Engineer: The target is the beta subunit of a C-deglycosylation enzyme from Micrococcales: MLETALREDALTAVPGGFELRLGLPWIRSMPLSSIAGLSVAVDGVGVEPGELSVMLGRRRVQPAALQAEPGWWFVQDRLVLEGQRKLSRGPHDVAVDLLLMVPYLQARPGSPLVLPFHLEARLGLDRVPVPSVSRDVA

The starting nanobody is: QVQLVESGGGLVQPGGSLRLSCVDSRSISSSIYMNWYRQAPGKERELVAALSRYGYPYYADSVKGRFTISRDNAKNTVYLQMRDLKPEDTAVYYCNLLEPNSFEGGPWGQGTQVTVSS

Folding the sequences together gives this model.
């Protein structure tokens, strides 16, 4: 589950930086508005908040704006993140911190109403896409 | 024993301000999220604000523009600055510091009561 969130073809170069395709690390599809926090680090260095965007089709939105989005993140699909940092060829250590609001999840007293995920993988830049049913979240 | 201690609550008039503090004896820099929640009588606990370890803030729509979350790592303290308080902000406020992939969460403190009434 956590390992499938960052597939081998997740990291691609684009003009001005990179795109990162992130799978949902939860077992049920969630509204985009369930994302309460989102941050990315590459090779141990965080992407500045103003340099990280979420791509929803042709729209570029700030991560904080996701709480107003009406769309869904389906379990098979990938959220497209764009970072304004040029990456060298070769492997990179990518880390994503994600906070998901799951209002009905309480395992016991003191359990949070939200879930904190730390997702990491060593990814090659511009690996050949692996065929799948996944689509980009729009 | 490790406990989160919330403070700074009180009785204020509508339009007033309060600054809540959350102190943990551990370093807050090891947490991936520093969150504030609130719970009004008869309601479920809700997330009010969150701050990632890289400084990305989140605010619930009901408080956006009025509340500011911040941290002071040297003091192991997370703050919630509340301005333009409204009666609907009345609740017990709790902080929670989240570790990676911890679905059980950490311990909750007793919280701090905020009451907005004329």
């Amino acid at each position: 589950m956590l390992e499938t969130a960052l597939r081998e073809d997740a990291l691609t170069a684009v003009p001005g930086g990179f795109e990162l395709r992130l799978g949902l690390p939860w077992i049920r599809s969630m509204p985009l508005s369930s994302i309460a926090g989102l941050s990315v680090a590459v090779d141990g260095v965080g992407v500045e908040p103003g340099e990280l965007s979420v791509m929803l089709g042709r729209r570029r939105v700030q991560p904080a704006a996701l709480q107003a989005e009406p769309g869904w993140w389906f379990v098979q699909d990938r959220l497209v993140l764009e970072g304004q940092r040029k990456l060298s060829r070769g492997p990179h250590d990518v880390a994503v911190d994600l906070l998901l609001m799951v209002p009905y999840l309480q395992a016991r007293p003191g359990s949070p109403l939200v879930l904190p995920f730390h997702l990491e993988a060593r990814l090659g830049l511009d690996r050949v896409p692996v065929p799948s049913v996944s689509r980009d979240v729009a | 024993q490790v406990q989160l201690v919330e403070s700074g609550g009180g009785l204020v008039q509508p339009g007033g301000s309060l600054r809540l503090s959350c102190v943990d004896s551990r370093s807050i820099s090891s947490s991936i999220y520093m969150n504030w929640y609130r719970q009004a009588p008869g309601k479920e606990r809700e997330l009010v604000a969150a701050l990632s370890r890289y400084g990305y803030p989140y605010y619930a729509d009901s408080v956006k523009g009025r509340f500011t979350i911040s941290r002071d790592n040297a003091k192991n303290t997370v703050y919630l600055q509340m301005r333009d308080l409204k009666p609907e902000d009345t609740a017990v406020y709790y902080c929670n510091l989240l570790e990676p992939n911890s679905f059980e969460g950490g311990p909750w403190g007793q919280g701090t009561q905020v009451t907005v009434s004329s």

How does it sit?

Analyst: Numbering sequentially along each chain, its CDR1 residue Y33 lies against target G37 and D97 to L99. In CDR2, R53 forms a salt bridge with target D97, while Y54, Y56 and Y58 cover the neighbouring surface. CDR3 follows target L115 to H118. Structures and outcomes here are all computed, and none comes from an assay.

Engineer: What's the effect of Y59S on binding?

Analyst: Neutral, as predicted. Either residue hydrogen-bonds to target Q67 through its backbone, so the ring seems dispensable. The parent, meaning the best design so far, stays unchanged.

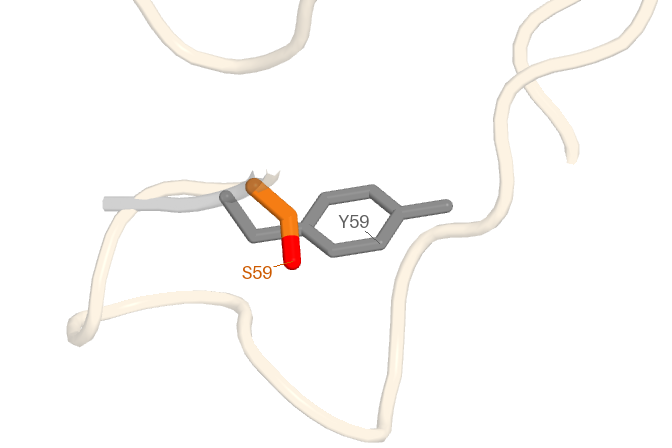
Y59S, with the old side chain gray and the new one orange; target residues, blue in close-ups, are too distant to appear here. In every panel, a dashed line is a polar contact in that particular model; a bond that most other predictions lack is treated as absent in the text.

Engineer: Would S52L count as affinity-maturing?

Analyst: Yes, predicted affinity improves. Serine only grazes target S39, whereas leucine reaches target G37, L38, D97 and L99, probably filling space over two strands. This variant becomes the parent.

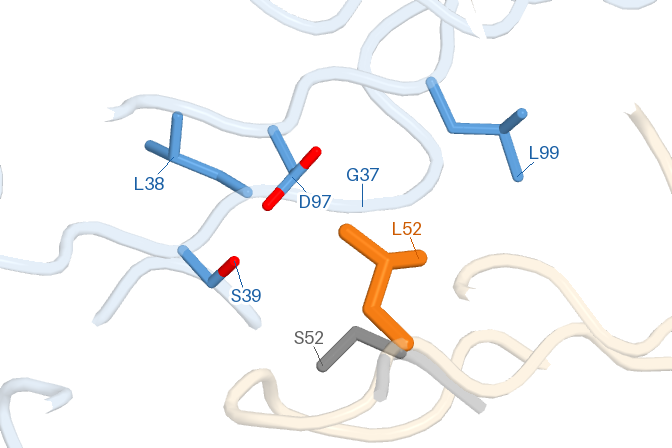
S52L beside target G37, L38, S39, D97 and L99.

Engineer: Does Y58S damage binding?

Analyst: It does; modelled binding suffers. Tyrosine rests on target A36 and Q67, while serine makes no lasting contact, apparently being too short. Y58 stays.

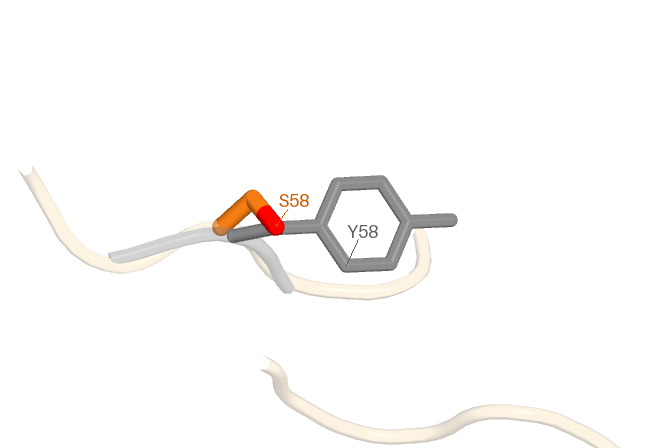
Y58S, with the old binder laid onto the new pose.

Engineer: Summarise the consequence of Y33H+A50G+Y54S.

Analyst: Greatly reduced predicted binding. In the parent, Y33 hydrogen-bonds to target D97 and the F117 backbone, A50 brushes target A36 and L99, and Y54 touches target G46. The variant cannot be placed reliably, so its contacts can't explain the loss. The parent stands.

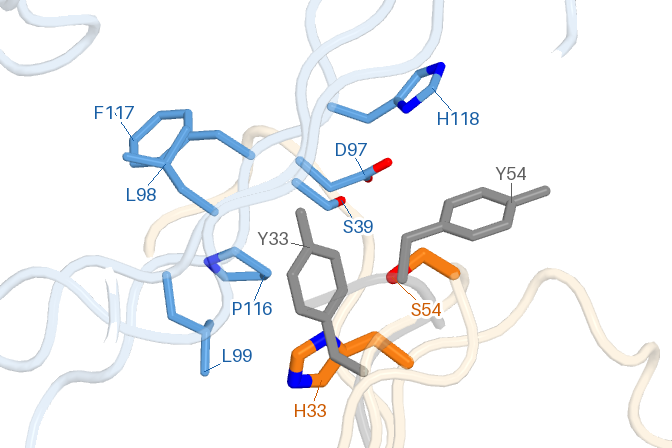
Y33H and Y54S near target S39, D97, L99 and P116 to H118.

Engineer: What's the effect of N35Y+Y56L?

Analyst: Strongly negative in the prediction. Y35 presses on target V114, which asparagine only skimmed. Unlike Y56, though, L56 neither reaches target P63 and A64 nor hydrogen-bonds to the P49 backbone. Either substitution could be responsible, and neither is kept.

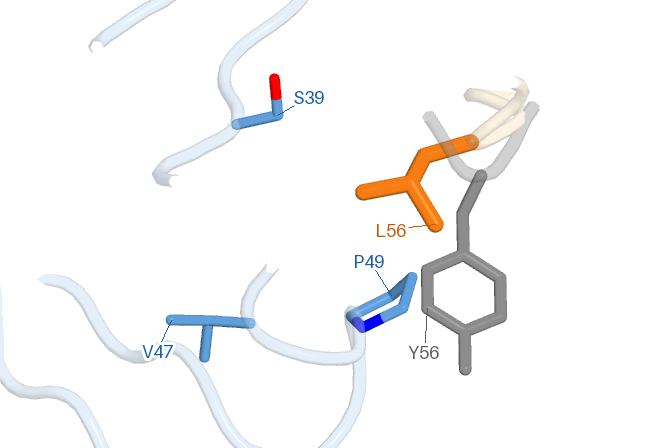
Y56L near target S39, V47 and P49, with the old binder laid onto the new pose.

Engineer: Would L98G mature affinity?

Analyst: No, it erodes computed affinity. The binder's leucine in CDR3 lies against target V114 and P116, and glycine has no side chain to cover that nonpolar patch. Leucine stays.

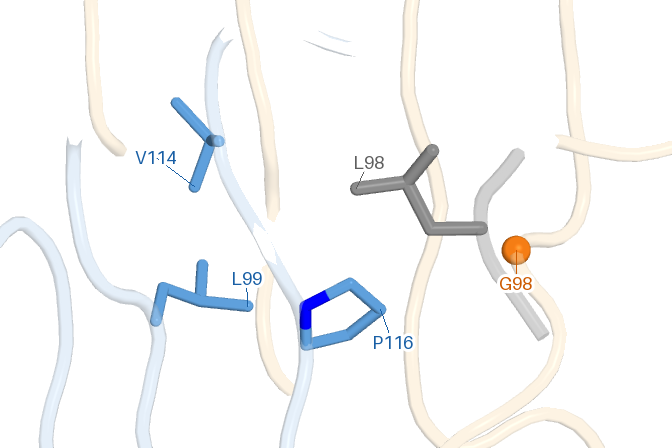
L98G beside target L99, V114 and P116.

Engineer: Assess whether Y33F damages binding.

Analyst: It doesn't; predicted binding improves. The hydrogen bonds to target D97 and F117 go, but the ring still lies on D97 and P116 and adds target L99. The site seems to prefer a plain hydrophobic ring, perhaps because burying a hydroxyl costs more than its bonds repay. F33 is carried forward.

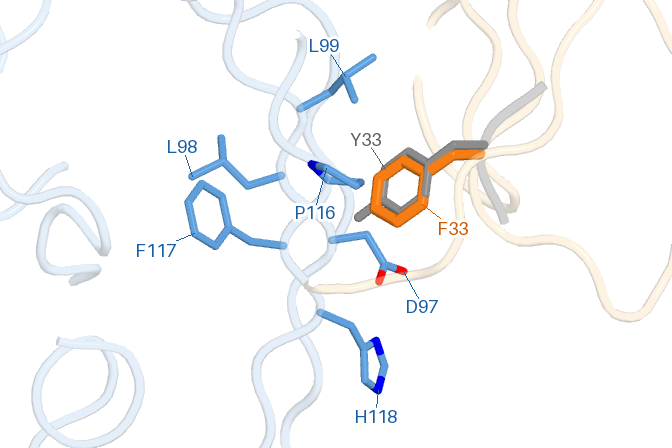
Y33F among target D97 to L99 and P116 to H118.

Engineer: Sum up Y56F+P57N+L98F.

Analyst: Reduced binding is expected. F56 trades target P49 for A36 to L38, position 57 still has no stable contact, and F98 meets target V114 and P116 as leucine did. These contacts don't explain the decline. The parent is retained.

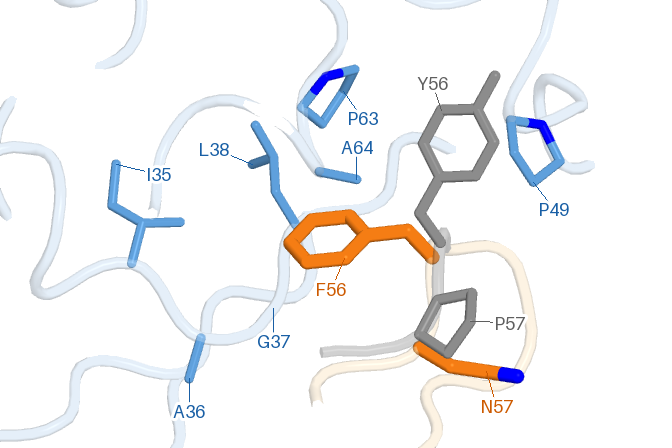
Y56F and P57N near target A36 to L38, P49, P63 and A64.

Engineer: What does F103Y do to binding?

Analyst: Negative, by prediction. This CDR3 ring keeps target L115 and F117 but loses P116. The added hydroxyl may be poorly suited to such nonpolar neighbours. F103 stays.

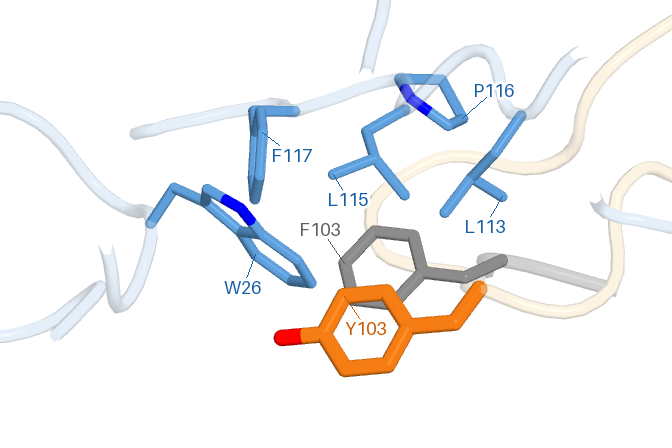
F103Y beside target W26, L113 and L115 to F117.

Engineer: Is F33I an affinity-maturing substitution?

Analyst: No, modelled affinity falls. Isoleucine holds target L99 and P116 but loses D97, and binder I32 loses target D97 and H118. A shorter, branched side chain probably cannot span the site as the ring does. F33 remains.

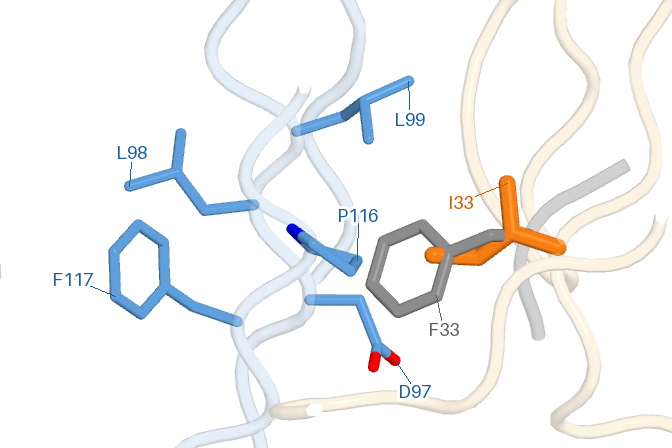
F33I beside target D97 to L99, P116 and F117.

Engineer: Does Y54R+L98Q+P100A harm binding?

Analyst: It does; predicted binding weakens. R54 keeps target A41 but loses G46, and A100 still meets target H118. Q98 exchanges packing against target V114 for a hydrogen bond to its backbone. Added polarity may be the cost, though no substitution is isolated. The parent stands.

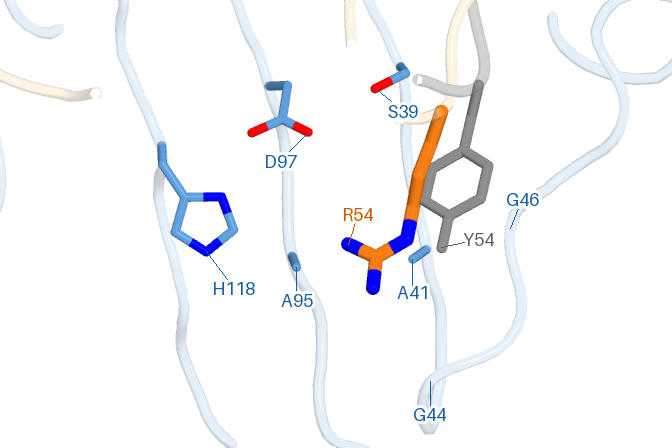
Y54R near target S39, A41, G46, A95, D97 and H118.

Engineer: Summarise the consequence of R53S+Y54L+Y56T.

Analyst: Enhanced binding, as computed. The salt bridge to target D97 gives way to hydrogen bonds from the S53 side chain and the backbones of S53 and L54. Where Y54 touched target A41 and G46, leucine nestles among V40, A41, A95 to D97 and H118. T56 sits on target S39 instead of P49, P63 and A64. Smaller residues may let CDR2 settle closer to the strands, and all three enter the parent together.

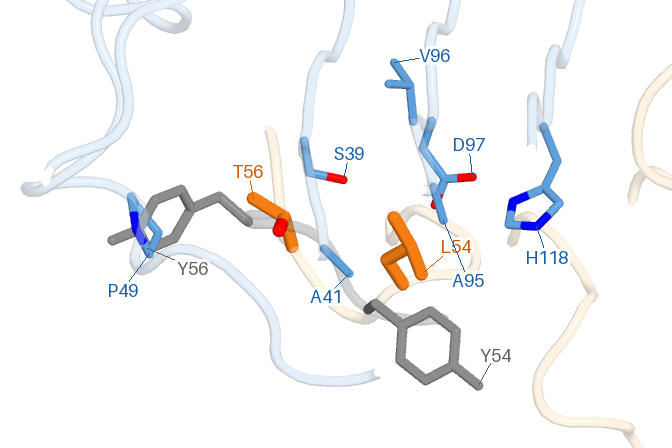
Y54L and Y56T near target S39, A41, A95 to D97 and H118, with the old binder laid onto the new pose.

Engineer: What's the effect of A50G+S53H?

Analyst: Sharply negative, the prediction says. H53 leans on target H118 and keeps the backbone bond to D97, but lacks serine's side-chain bond to it. G50 loses a faint contact with target L99. Crowding or extra flexibility could contribute, and neither substitution is kept.

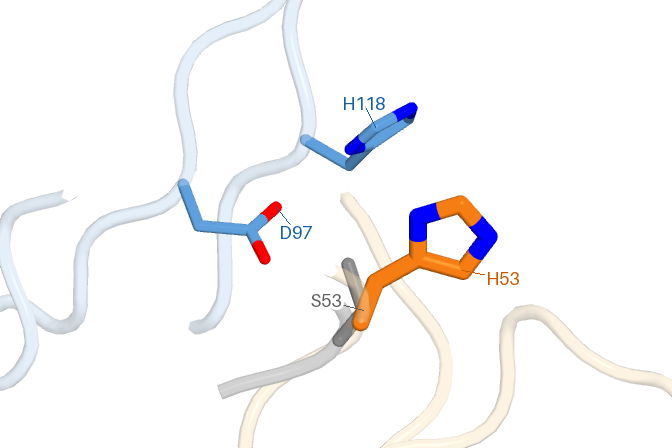
S53H beside target D97 and H118.

Engineer: Would F103L mature affinity?

Analyst: No, predicted affinity stays about flat. Leucine keeps target L115 and trades P116 and F117 for W26, suggesting that another nonpolar side chain can serve here. The parent keeps F103.

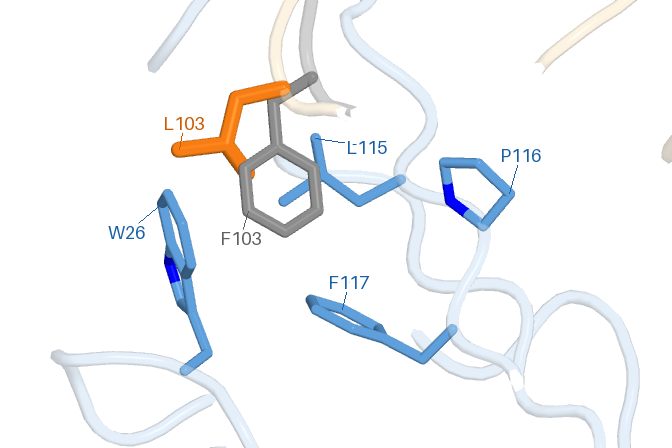
F103L beside target W26 and L115 to F117.

Engineer: Assess whether Y58F+P100A damages binding.

Analyst: It doesn't; modelled binding improves. F58 keeps the ring's contacts with target A36 to L38, P63 and A64, without the hydrogen bond to the L38 backbone. A100 only grazes target H118, where proline rested. The contacts don't explain the gain or show which substitution supplies it. Both are carried forward.

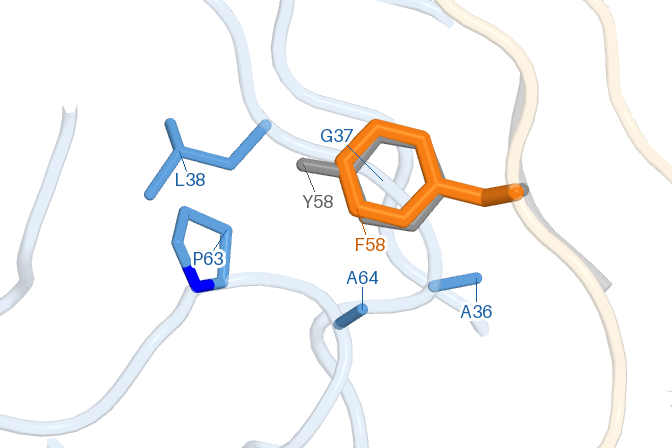
Y58F beside target A36 to L38, P63 and A64.

Engineer: Sum up L52S.

Analyst: Much reduced binding is predicted. Serine hydrogen-bonds to target S39 and still touches D97, but gives up G37, L38 and L99. Binder F58 also loses target P63 and A64. One polar bond apparently cannot replace the leucine's packing, so leucine stays.

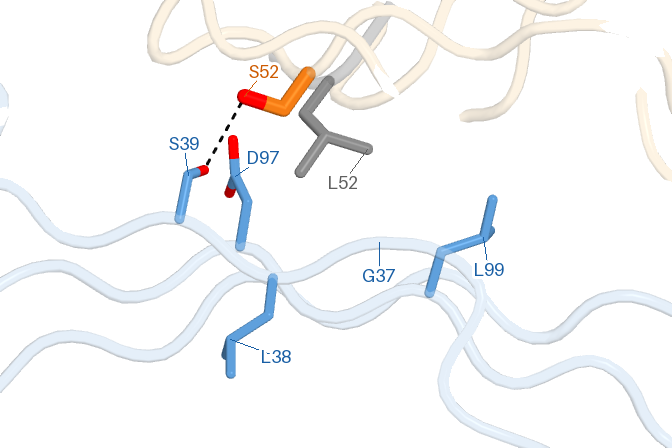
L52S beside target G37, L38, S39, D97 and L99.

Engineer: What's the effect of L54M+T56V+A100V?

Analyst: Neutral, as modelled. M54 occupies much the same site as leucine, V56 meets target S39 as threonine did, and V100 touches target H118 more fully. These positions seem to tolerate conservative exchanges. The parent is unchanged.

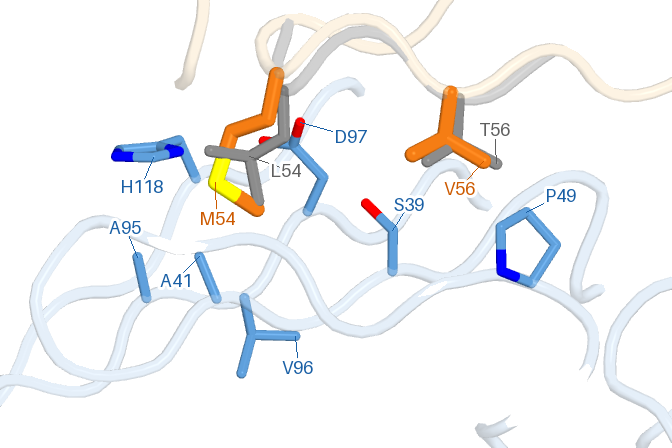
L54M and T56V near target S39, A41, A95 to D97 and H118.

Engineer: Would A100L+N101D count as affinity-maturing?

Analyst: No, it severely erodes predicted affinity. N101 hydrogen-bonds to the backbone of target P116 and H118 and touches target L2, whereas D101 holds none of these contacts. L100 reaches target F117. The new charge or the added bulk may dislodge CDR3, and neither is kept.

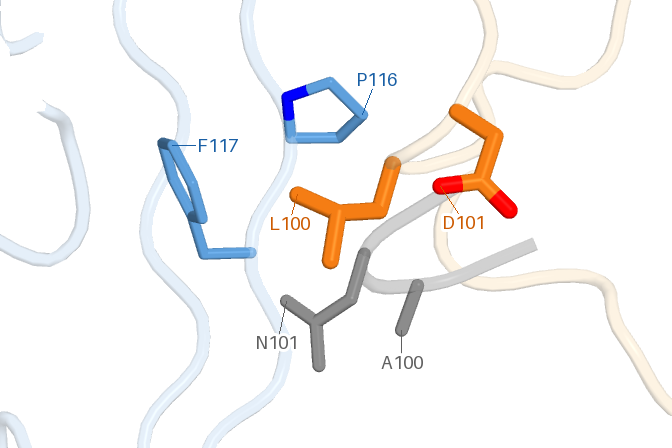
A100L and N101D near target P116 and F117, with the old binder laid onto the new pose.

Engineer: Which design is best overall?

Analyst: The one carrying Y33F+S52L+R53S+Y54L+Y56T+Y58F+P100A. It is predicted to bind far better than the start, with a confidently modelled interface: QVQLVESGGGLVQPGGSLRLSCVDSRSISSSIFMNWYRQAPGKERELVAALLSLGTPFYADSVKGRFTISRDNAKNTVYLQMRDLKPEDTAVYYCNLLEANSFEGGPWGQGTQVTVSS

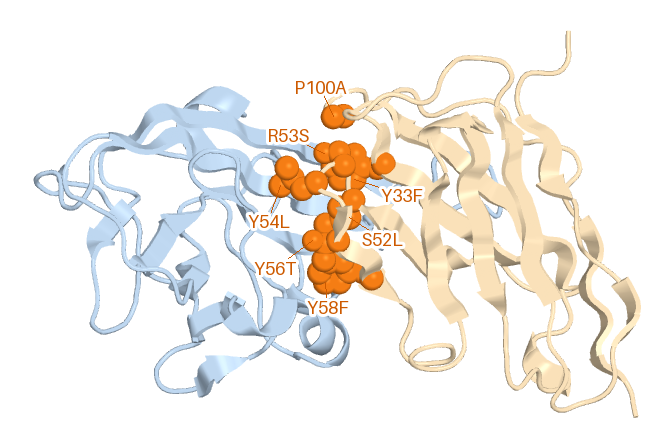
The final complex, with the target pale blue, the binder pale orange and the side chains that differ from the start as orange spheres.

Engineer: What does this target want from a binder?

Analyst: The predictions favor hydrophobic cover over its strands. That means phenylalanine at binder position 33, leucine at 52 and 98, leucine or methionine at 54, an aromatic ring at 58, and phenylalanine or leucine at 103. The favored design also has a compact residue at 56 and polar anchors, with S53 bonding to target D97 and N101 to the target backbone at P116 and H118.

They disfavor shrinking binder positions 33, 52, 58 or 98, and adding a ring hydroxyl at 33 or 103. Glycine at 50, histidine at 53, polar residues at 54 or 98, and aspartate at 101 also look risky, though each appears only alongside other substitutions.